# Exploring a nanobody interface with Doc toxin

The target was the Death on curing protein (Doc toxin) from Emcibacter sp.

Target sequence: MRWNVNLTKNGKKTLSAQLSYIHEQNPNGARRVAMAVALNLQQLAAFPKIGKKGRVAGTRELVIPGTPFIAIYRIKGRRVDVLRVLHSRQKWPR

Starting nanobody, numbered sequentially rather than by an antibody scheme: QVQLQESGGGLVQAGGSLRLSCAASGSILNIFGVGWYRQAPGKEREFVAGIISDGSTKYADSVKGRFTISRDNAKNTVYLQMNSLKPEDTAVYYCAVDLGVGDLDSFRSRKGIFYWGQGTQVTVSS

Folding the sequences together gives this model.
Amino acid sequence: MRWNVNLTKNGKKTLSAQLSYIHEQNPNGARRVAMAVALNLQQLAAFPKIGKKGRVAGTRELVIPGTPFIAIYRIKGRRVDVLRVLHSRQKWPR
Amino acid sequence: QVQLQESGGGLVQAGGSLRLSCAASGSILNIFGVGWYRQAPGKEREFVAGIISDGSTKYADSVKGRFTISRDNAKNTVYLQMNSLKPEDTAVYYCAVDLGVGDLDSFRSRKGIFYWGQGTQVTVSS
Repeated sequence: MRWNVNLTKNGKKTLSAQLSYIHEQNPNGARRVAMAVALNLQQLAAFPKIGKKGRVAGTRELVIPGTPFIAIYRIKGRRVDVLRVLHSRQKWPR
Repeated sequence: QVQLQESGGGLVQAGGSLRLSCAASGSILNIFGVGWYRQAPGKEREFVAGIISDGSTKYADSVKGRFTISRDNAKNTVYLQMNSLKPEDTAVYYCAVDLGVGDLDSFRSRKGIFYWGQGTQVTVSS
């Protein structure tokens, strides 16, 4: 069984902000992070519960290996909604 | 490491059609915006068409109505269908990934472009 992985508007916005910040200083690093994010989010299509239960009820958190980033996501039926991609030191939910 | 690979270029008579493909290993084309650009000899690289993850598209005025960008998420491939080709369409065509996820306007600025493909030649003869 496979789930449809989707980035919400805020998921896209937070990911884009992280990658743009890295890109200004280290374009090759930004490329590597983008690939790591894409690869690990794709795993949620087969294994949506691999992230830990999140700090916010009804969410899960997936650490992106080799990066300081965490994807915050929710499983809703056959859809996985990635709500945010945050640096591990950023506050969440506040 | 992921490479963008364009294919489908070639020589075609005016009025003809070509279909370009941009393929990548991995899911990067499903998550980020993807654009087609072209560069004719002696000219700067210009935007042709773009598509973002929600399926929204944008076209340069010079190709609107003749070119169609589409994406096949299962194949991790973006296509550019080029119809009614003109000699002015002669250029090297590049596929590019844009880190400005969800922002069609970022394609024209090119400031968010992170990956460029190697290019495929399209030559339209009269």

All structures and binding outcomes described here were predicted by computation, and none was measured.

## 1. I28K

I28K scored below the starting nanobody, which served as the first template. In the binder's CDR1, Ile28 had rested against target Met35, and with lysine there the complex could not be modelled reliably. A charged side chain probably suited this nonpolar contact poorly.

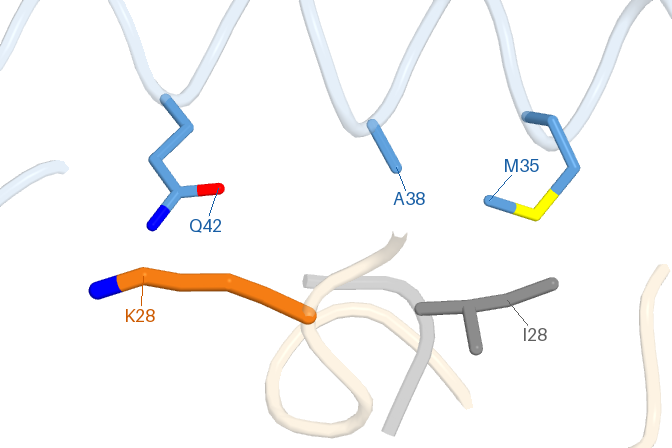
I28K laid onto the template's pose, with the old side chain gray, the new one orange, and target Met35, Ala38 and Gln42 blue. The close-ups each come from a single predicted structure, whose polar contacts are dashed; the discussion ignores those that don't recur across predictions.

## 2. S27N+F114Y

S27N+F114Y came out about level with the template. Binder Ser27 had leaned on target Gln42, while CDR3's Phe114 had met target His23, Ala30 and Arg31. In a shifted pose, both new side chains only grazed the target. The contacts did not explain why this cost so little.

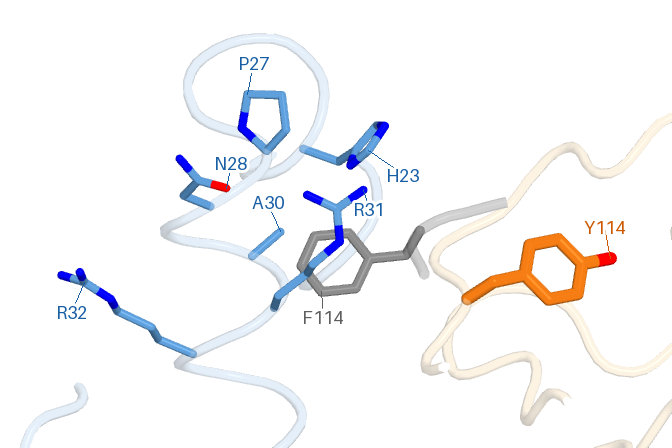
F114Y beside target His23, Ala30 and Arg31.

## 3. F32M+G100L+Y115F

Predicted affinity was lower for F32M+G100L+Y115F, which had no dependable pose. Binder Phe32 had lain against target Leu15 and Ala34, and binder Tyr115 against target Arg31 and Met35. Losing the Phe32 ring, losing the Tyr115 hydroxyl or adding bulk near target Ser16 could each have contributed.

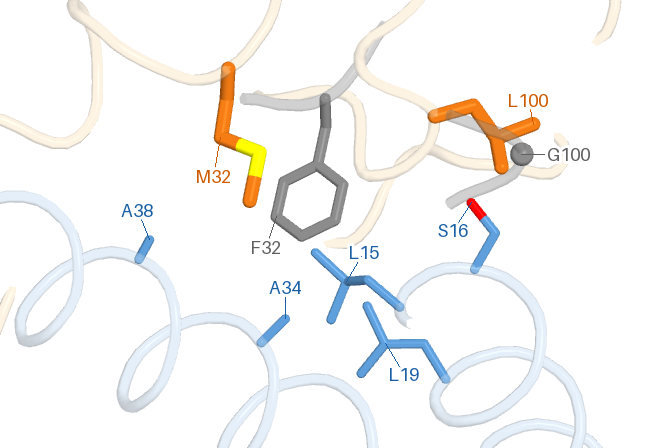
F32M and G100L with target Leu15, Ser16, Leu19 and Ala34.

## 4. I113V

I113V left the prediction essentially unchanged. Binder Ile113 in CDR3 had only brushed target His23, and the shorter valine made no lasting contact, so there was apparently little to lose.

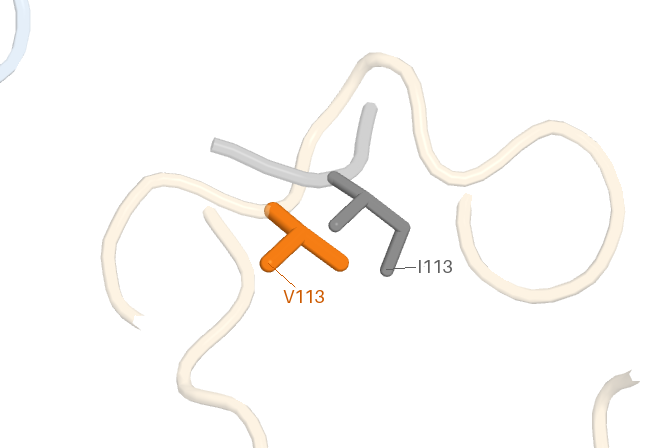
I113V, with no target residue near enough to draw.

## 5. V101R+F114I

V101R+F114I scored alongside the template. Binder Val101 had touched target Lys12, whereas arginine merely skimmed target Ser16. Binder Ile114 kept the contact with target Arg31, suggesting that this position could do without an aromatic ring.

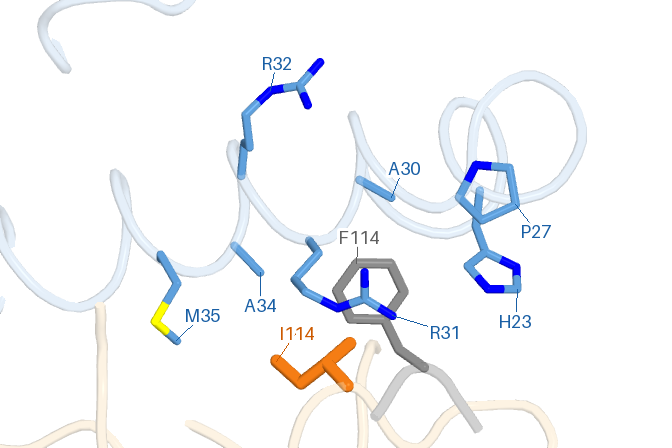
F114I near target His23, Ala30, Arg31 and Ala34.

## 6. S27H+I28L+F114Y

With S27H+I28L+F114Y, predicted affinity stayed about the same. Binder His27 formed a hydrogen bond to target Arg2 and a backbone hydrogen bond with target Gln42, but binder Leu28 and Tyr114 made only glancing contacts. Gains and losses may have cancelled.

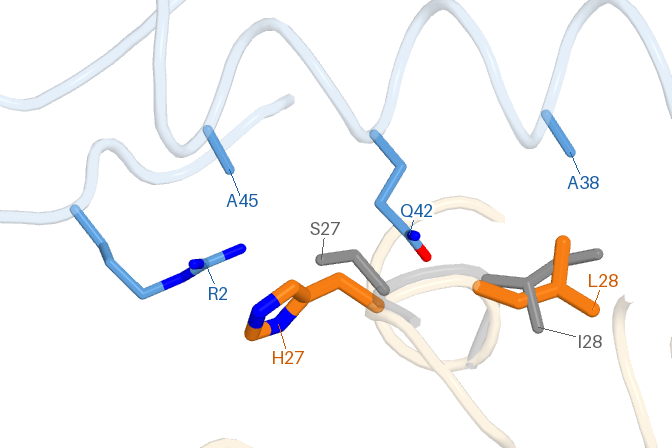
S27H and I28L near target Arg2, Ala38 and Gln42, with the template laid onto the new pose.

## 7. S53Y+L99E+V101E

S53Y+L99E+V101E came out behind in the prediction and could not be placed with confidence. Ser53 in the binder's CDR2 had hydrogen-bonded to target Lys12, and Leu99 in CDR3 had covered target Leu19 and Ala34. Burying a glutamate on that hydrophobic patch was a plausible penalty, though it was not tested alone.

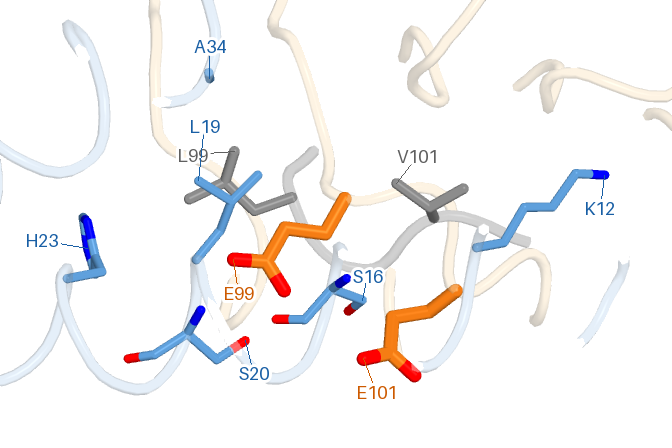
L99E and V101E laid onto the template's pose, near target Lys12, Leu19 and Ala34.

## 8. S27T+F32I+F114Q

S27T+F32I+F114Q scored below the template, with no trustworthy pose. The binder lost two aromatic rings, one facing target Leu15 and Ala34, the other target His23, Ala30 and Arg31. Reduced hydrophobic coverage seemed a likelier cause than the conservative S27T replacement.

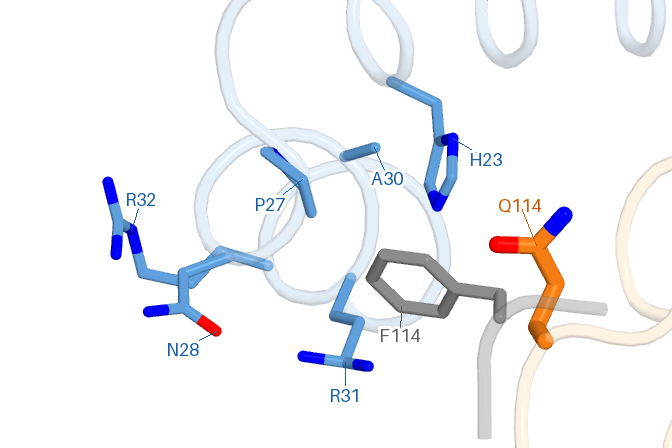
F114Q with target His23, Pro27, Ala30 and Arg31.

## 9. F32A+F114E

F32A+F114E lowered predicted affinity and left the binding geometry uncertain. Binder Glu114 could in principle have paired with target Arg31, but alanine at binder position 32 could hardly fill a phenylalanine's space. Any charge attraction was apparently insufficient.

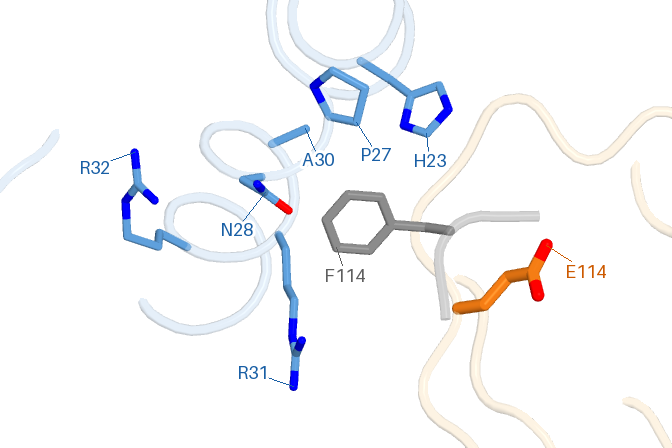
F114E beside target His23, Arg31 and Arg32.

## 10. S27R

S27R made no clear difference to the prediction. Binder Arg27 met target Gln42 as serine had, while binder Ser53 lost its hydrogen bond to target Lys12. Position 27 appeared tolerant of both size and positive charge.

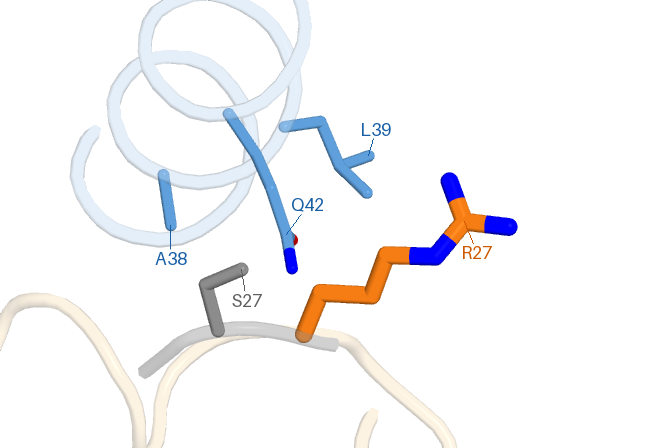
S27R near target Ala38, Leu39 and Gln42.

## 11. S53Y+I113S

S53Y+I113S fell behind the template in the prediction and gave no reliable complex. Binder Ile113 had scarcely reached the target, so crowding by binder Tyr53 near target Lys12 was one possible cause. Serine might also have altered the shape of CDR3.

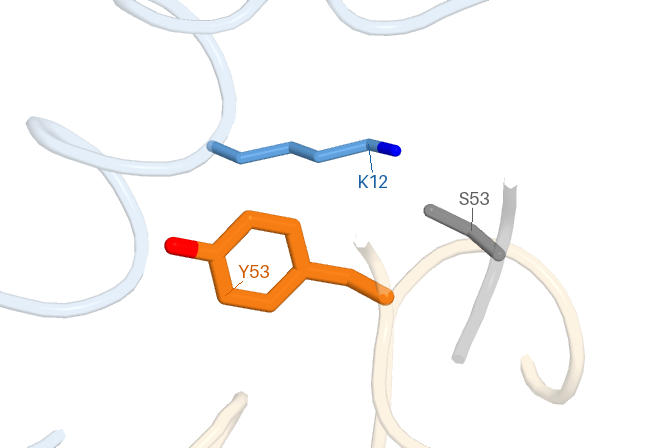
S53Y beside target Lys12.

## 12. S53R+I113P

For S53R+I113P, predicted affinity was lower and the pose unresolved. Arginine put a positive charge where binder Ser53 had bonded to the positively charged target Lys12, and proline restricted the CDR3 backbone. Either could have been responsible.

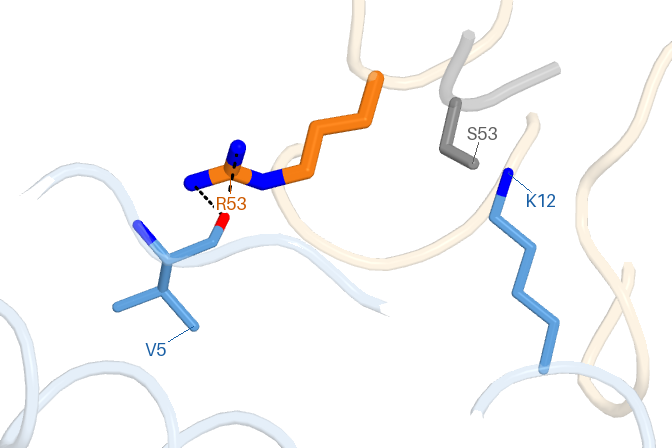
S53R with target Val5 and Lys12.

## 13. G26S+F32Q+L99G

G26S+F32Q+L99G scored below the template and yielded no convincing pose. Binder Gly26 had been peripheral, but Phe32 and Leu99 had together covered target Leu15, Leu19 and Ala34. Making one polar and removing the other's side chain probably left that patch poorly matched.

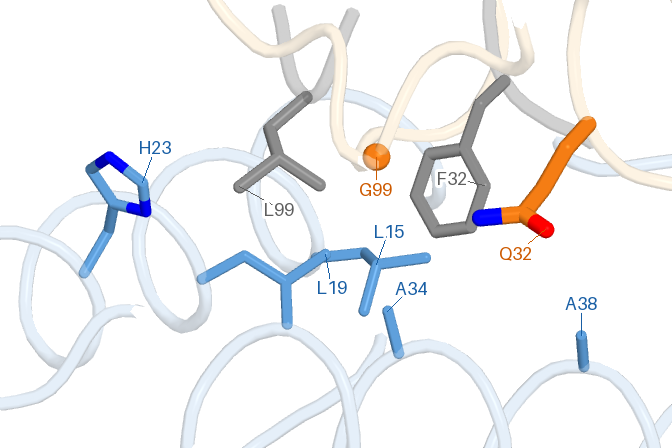
F32Q and L99G with target Leu15, Leu19 and Ala34.

## 14. I31F+L99Y

I31F+L99Y came out ahead in the prediction and became the template. In CDR1, Phe31 kept isoleucine's contacts with target Leu7 and Leu41 and added target Val5 and Ala38. Binder Tyr99 stayed on target Leu19, reached target Ala30 and His23, and hydrogen-bonded to that histidine. The larger rings seemed to cover more of the target while preserving hydrophobic character.

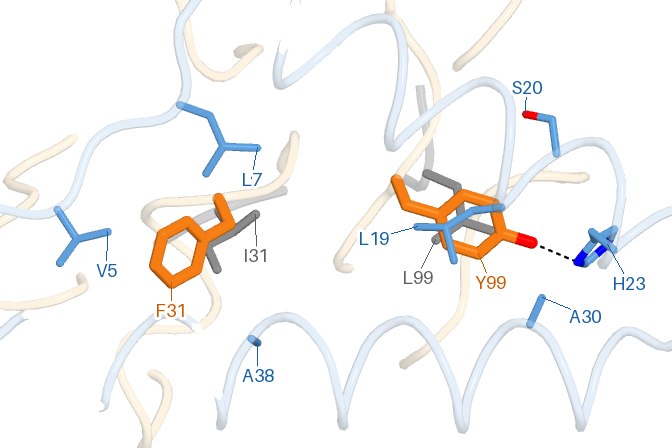
I31F and L99Y with target Val5, Leu7, Leu19, His23 and Ala38.

## 15. F114L

Predicted affinity was higher with F114L, which was carried forward. Binder Phe114 had by now been touching target Arg31 and Ala34. Leucine settled against target Ala30 and Arg31, with a backbone hydrogen bond to the latter, and binder Tyr115 bonded to that arginine's backbone. A closer fit here may have outweighed the lost hydrogen bonds from binder Tyr99 and Lys111 to target His23.

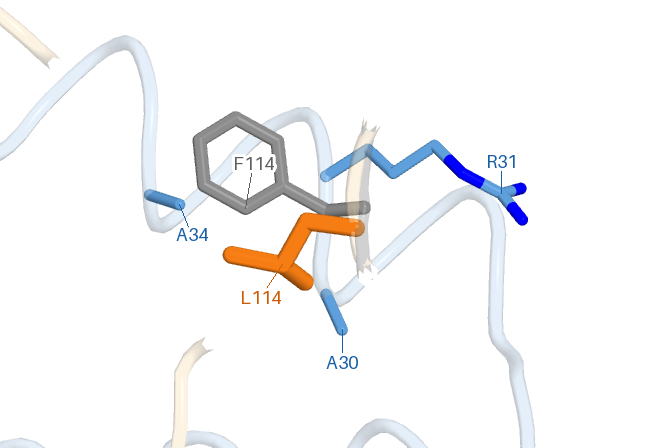
F114L beside target Ala30, Arg31 and Ala34.

## 16. F31I

The reversion F31I scored below the template. Binder Ile31 held target Leu7 and Leu41 but no longer reached target Val5 or Ala38, and the pose shifted. Binder Tyr99 regained its bond to target His23 without making up the difference. This single replacement isolated a benefit of Phe31, probably its broader hydrophobic reach.

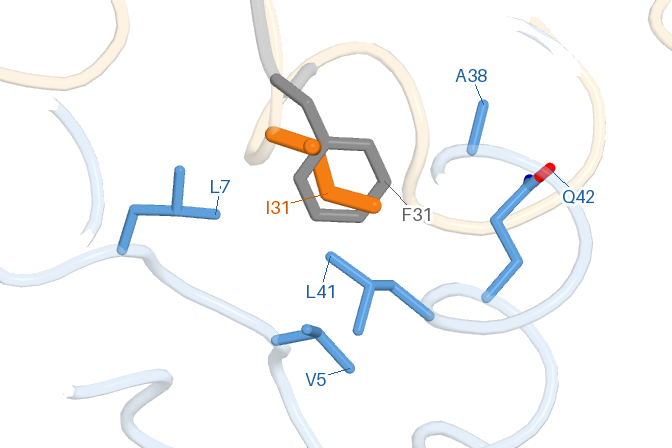
F31I among target Val5, Leu7, Ala38 and Leu41.

## 17. F107L

F107L roughly tied with the template in the prediction and was not kept. Neither side chain at this CDR3 position engaged the target consistently.

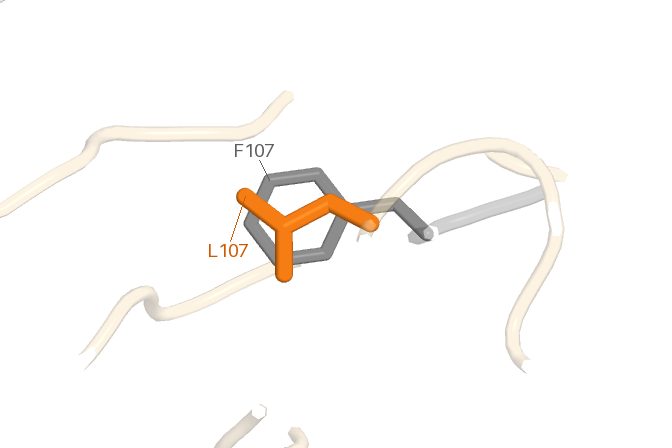
F107L, with no target residue within drawing distance.

## 18. F31D+F32I

Predicted affinity was far lower for F31D+F32I, and no credible pose emerged. Aspartate brought a charge to the binder position facing target Val5, Leu7, Ala38 and Leu41, while isoleucine replaced the ring over target Leu15, Leu19 and Ala34. Together they probably disrupted the interface's hydrophobic centre.

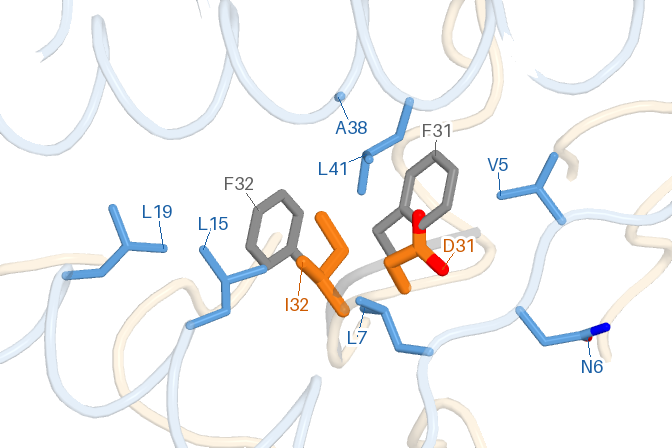
F31D and F32I laid onto the template's pose, near target Val5, Leu7, Leu15 and Leu41.

## 19. R108Y+G112R+Y115L

R108Y+G112R+Y115L scored far above the template and replaced it. Binder Arg112 lay against target His23, where glycine had made no stable contact. Binder Leu115 gave up tyrosine's hold on target Arg31, and binder position 108 remained without a regular partner. As the pose shifted, binder Asn30 hydrogen-bonded to the backbone of target Val5, and binder Tyr99 to target His23. The gain may have come from this reseating, but no single replacement could be credited.

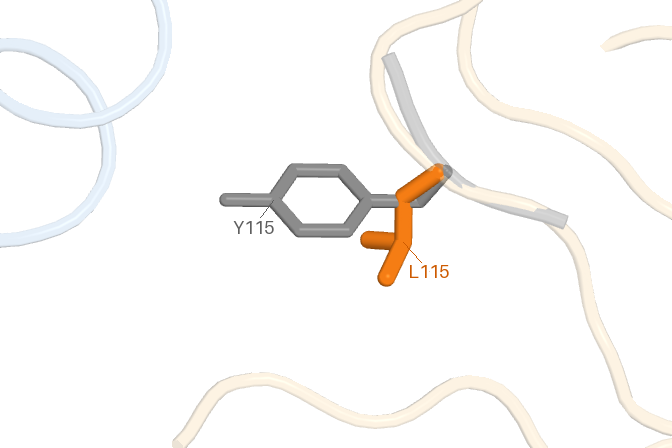
Y115L, with the previous template laid onto the new pose and no target residue close enough to show.

## The best design and what the target favored

The best design carried I31F+L99Y+R108Y+G112R+F114L+Y115L. It came out far ahead of the starting nanobody in the prediction, with a confidently modelled interface.

Final sequence: QVQLQESGGGLVQAGGSLRLSCAASGSILNFFGVGWYRQAPGKEREFVAGIISDGSTKYADSVKGRFTISRDNAKNTVYLQMNSLKPEDTAVYYCAVDYGVGDLDSFYSRKRILLWGQGTQVTVSS

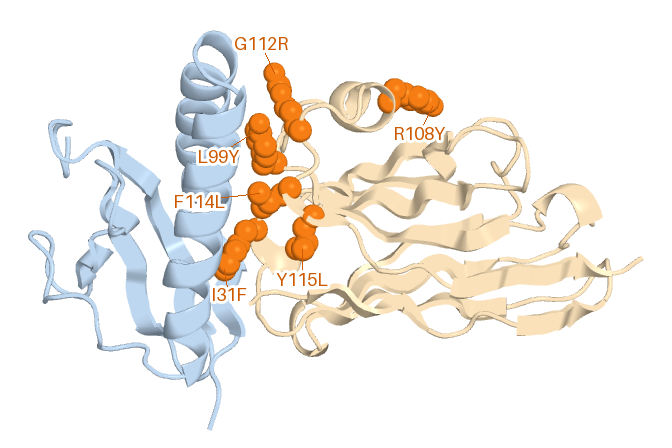
The final complex, with the target pale blue, the binder pale orange and the side chains that differ from the start as orange spheres.

The predictions favored an aromatic core on the binder: Phe31 against target Val5, Leu7, Ala38 and Leu41, Phe32 against target Leu15, Leu19 and Ala34, and Tyr99 combining nonpolar contact with a hydrogen bond to target His23. Beside target Arg31, leucine was preferred to phenylalanine at binder position 114. Of the retained replacements, only Phe31 and Leu114 were supported by single changes.

Around that core, the favored binder had nonpolar Ile28, small polar Ser53 by target Lys12, and the long side chain of Arg112 on target His23, while positions 27 and 107 tolerated change. The predictions argued against lysine at binder position 28. On the weaker evidence of combined replacements, they also disfavored acidic residues at 31 or 99, bulky residues at 53, and giving up Phe32.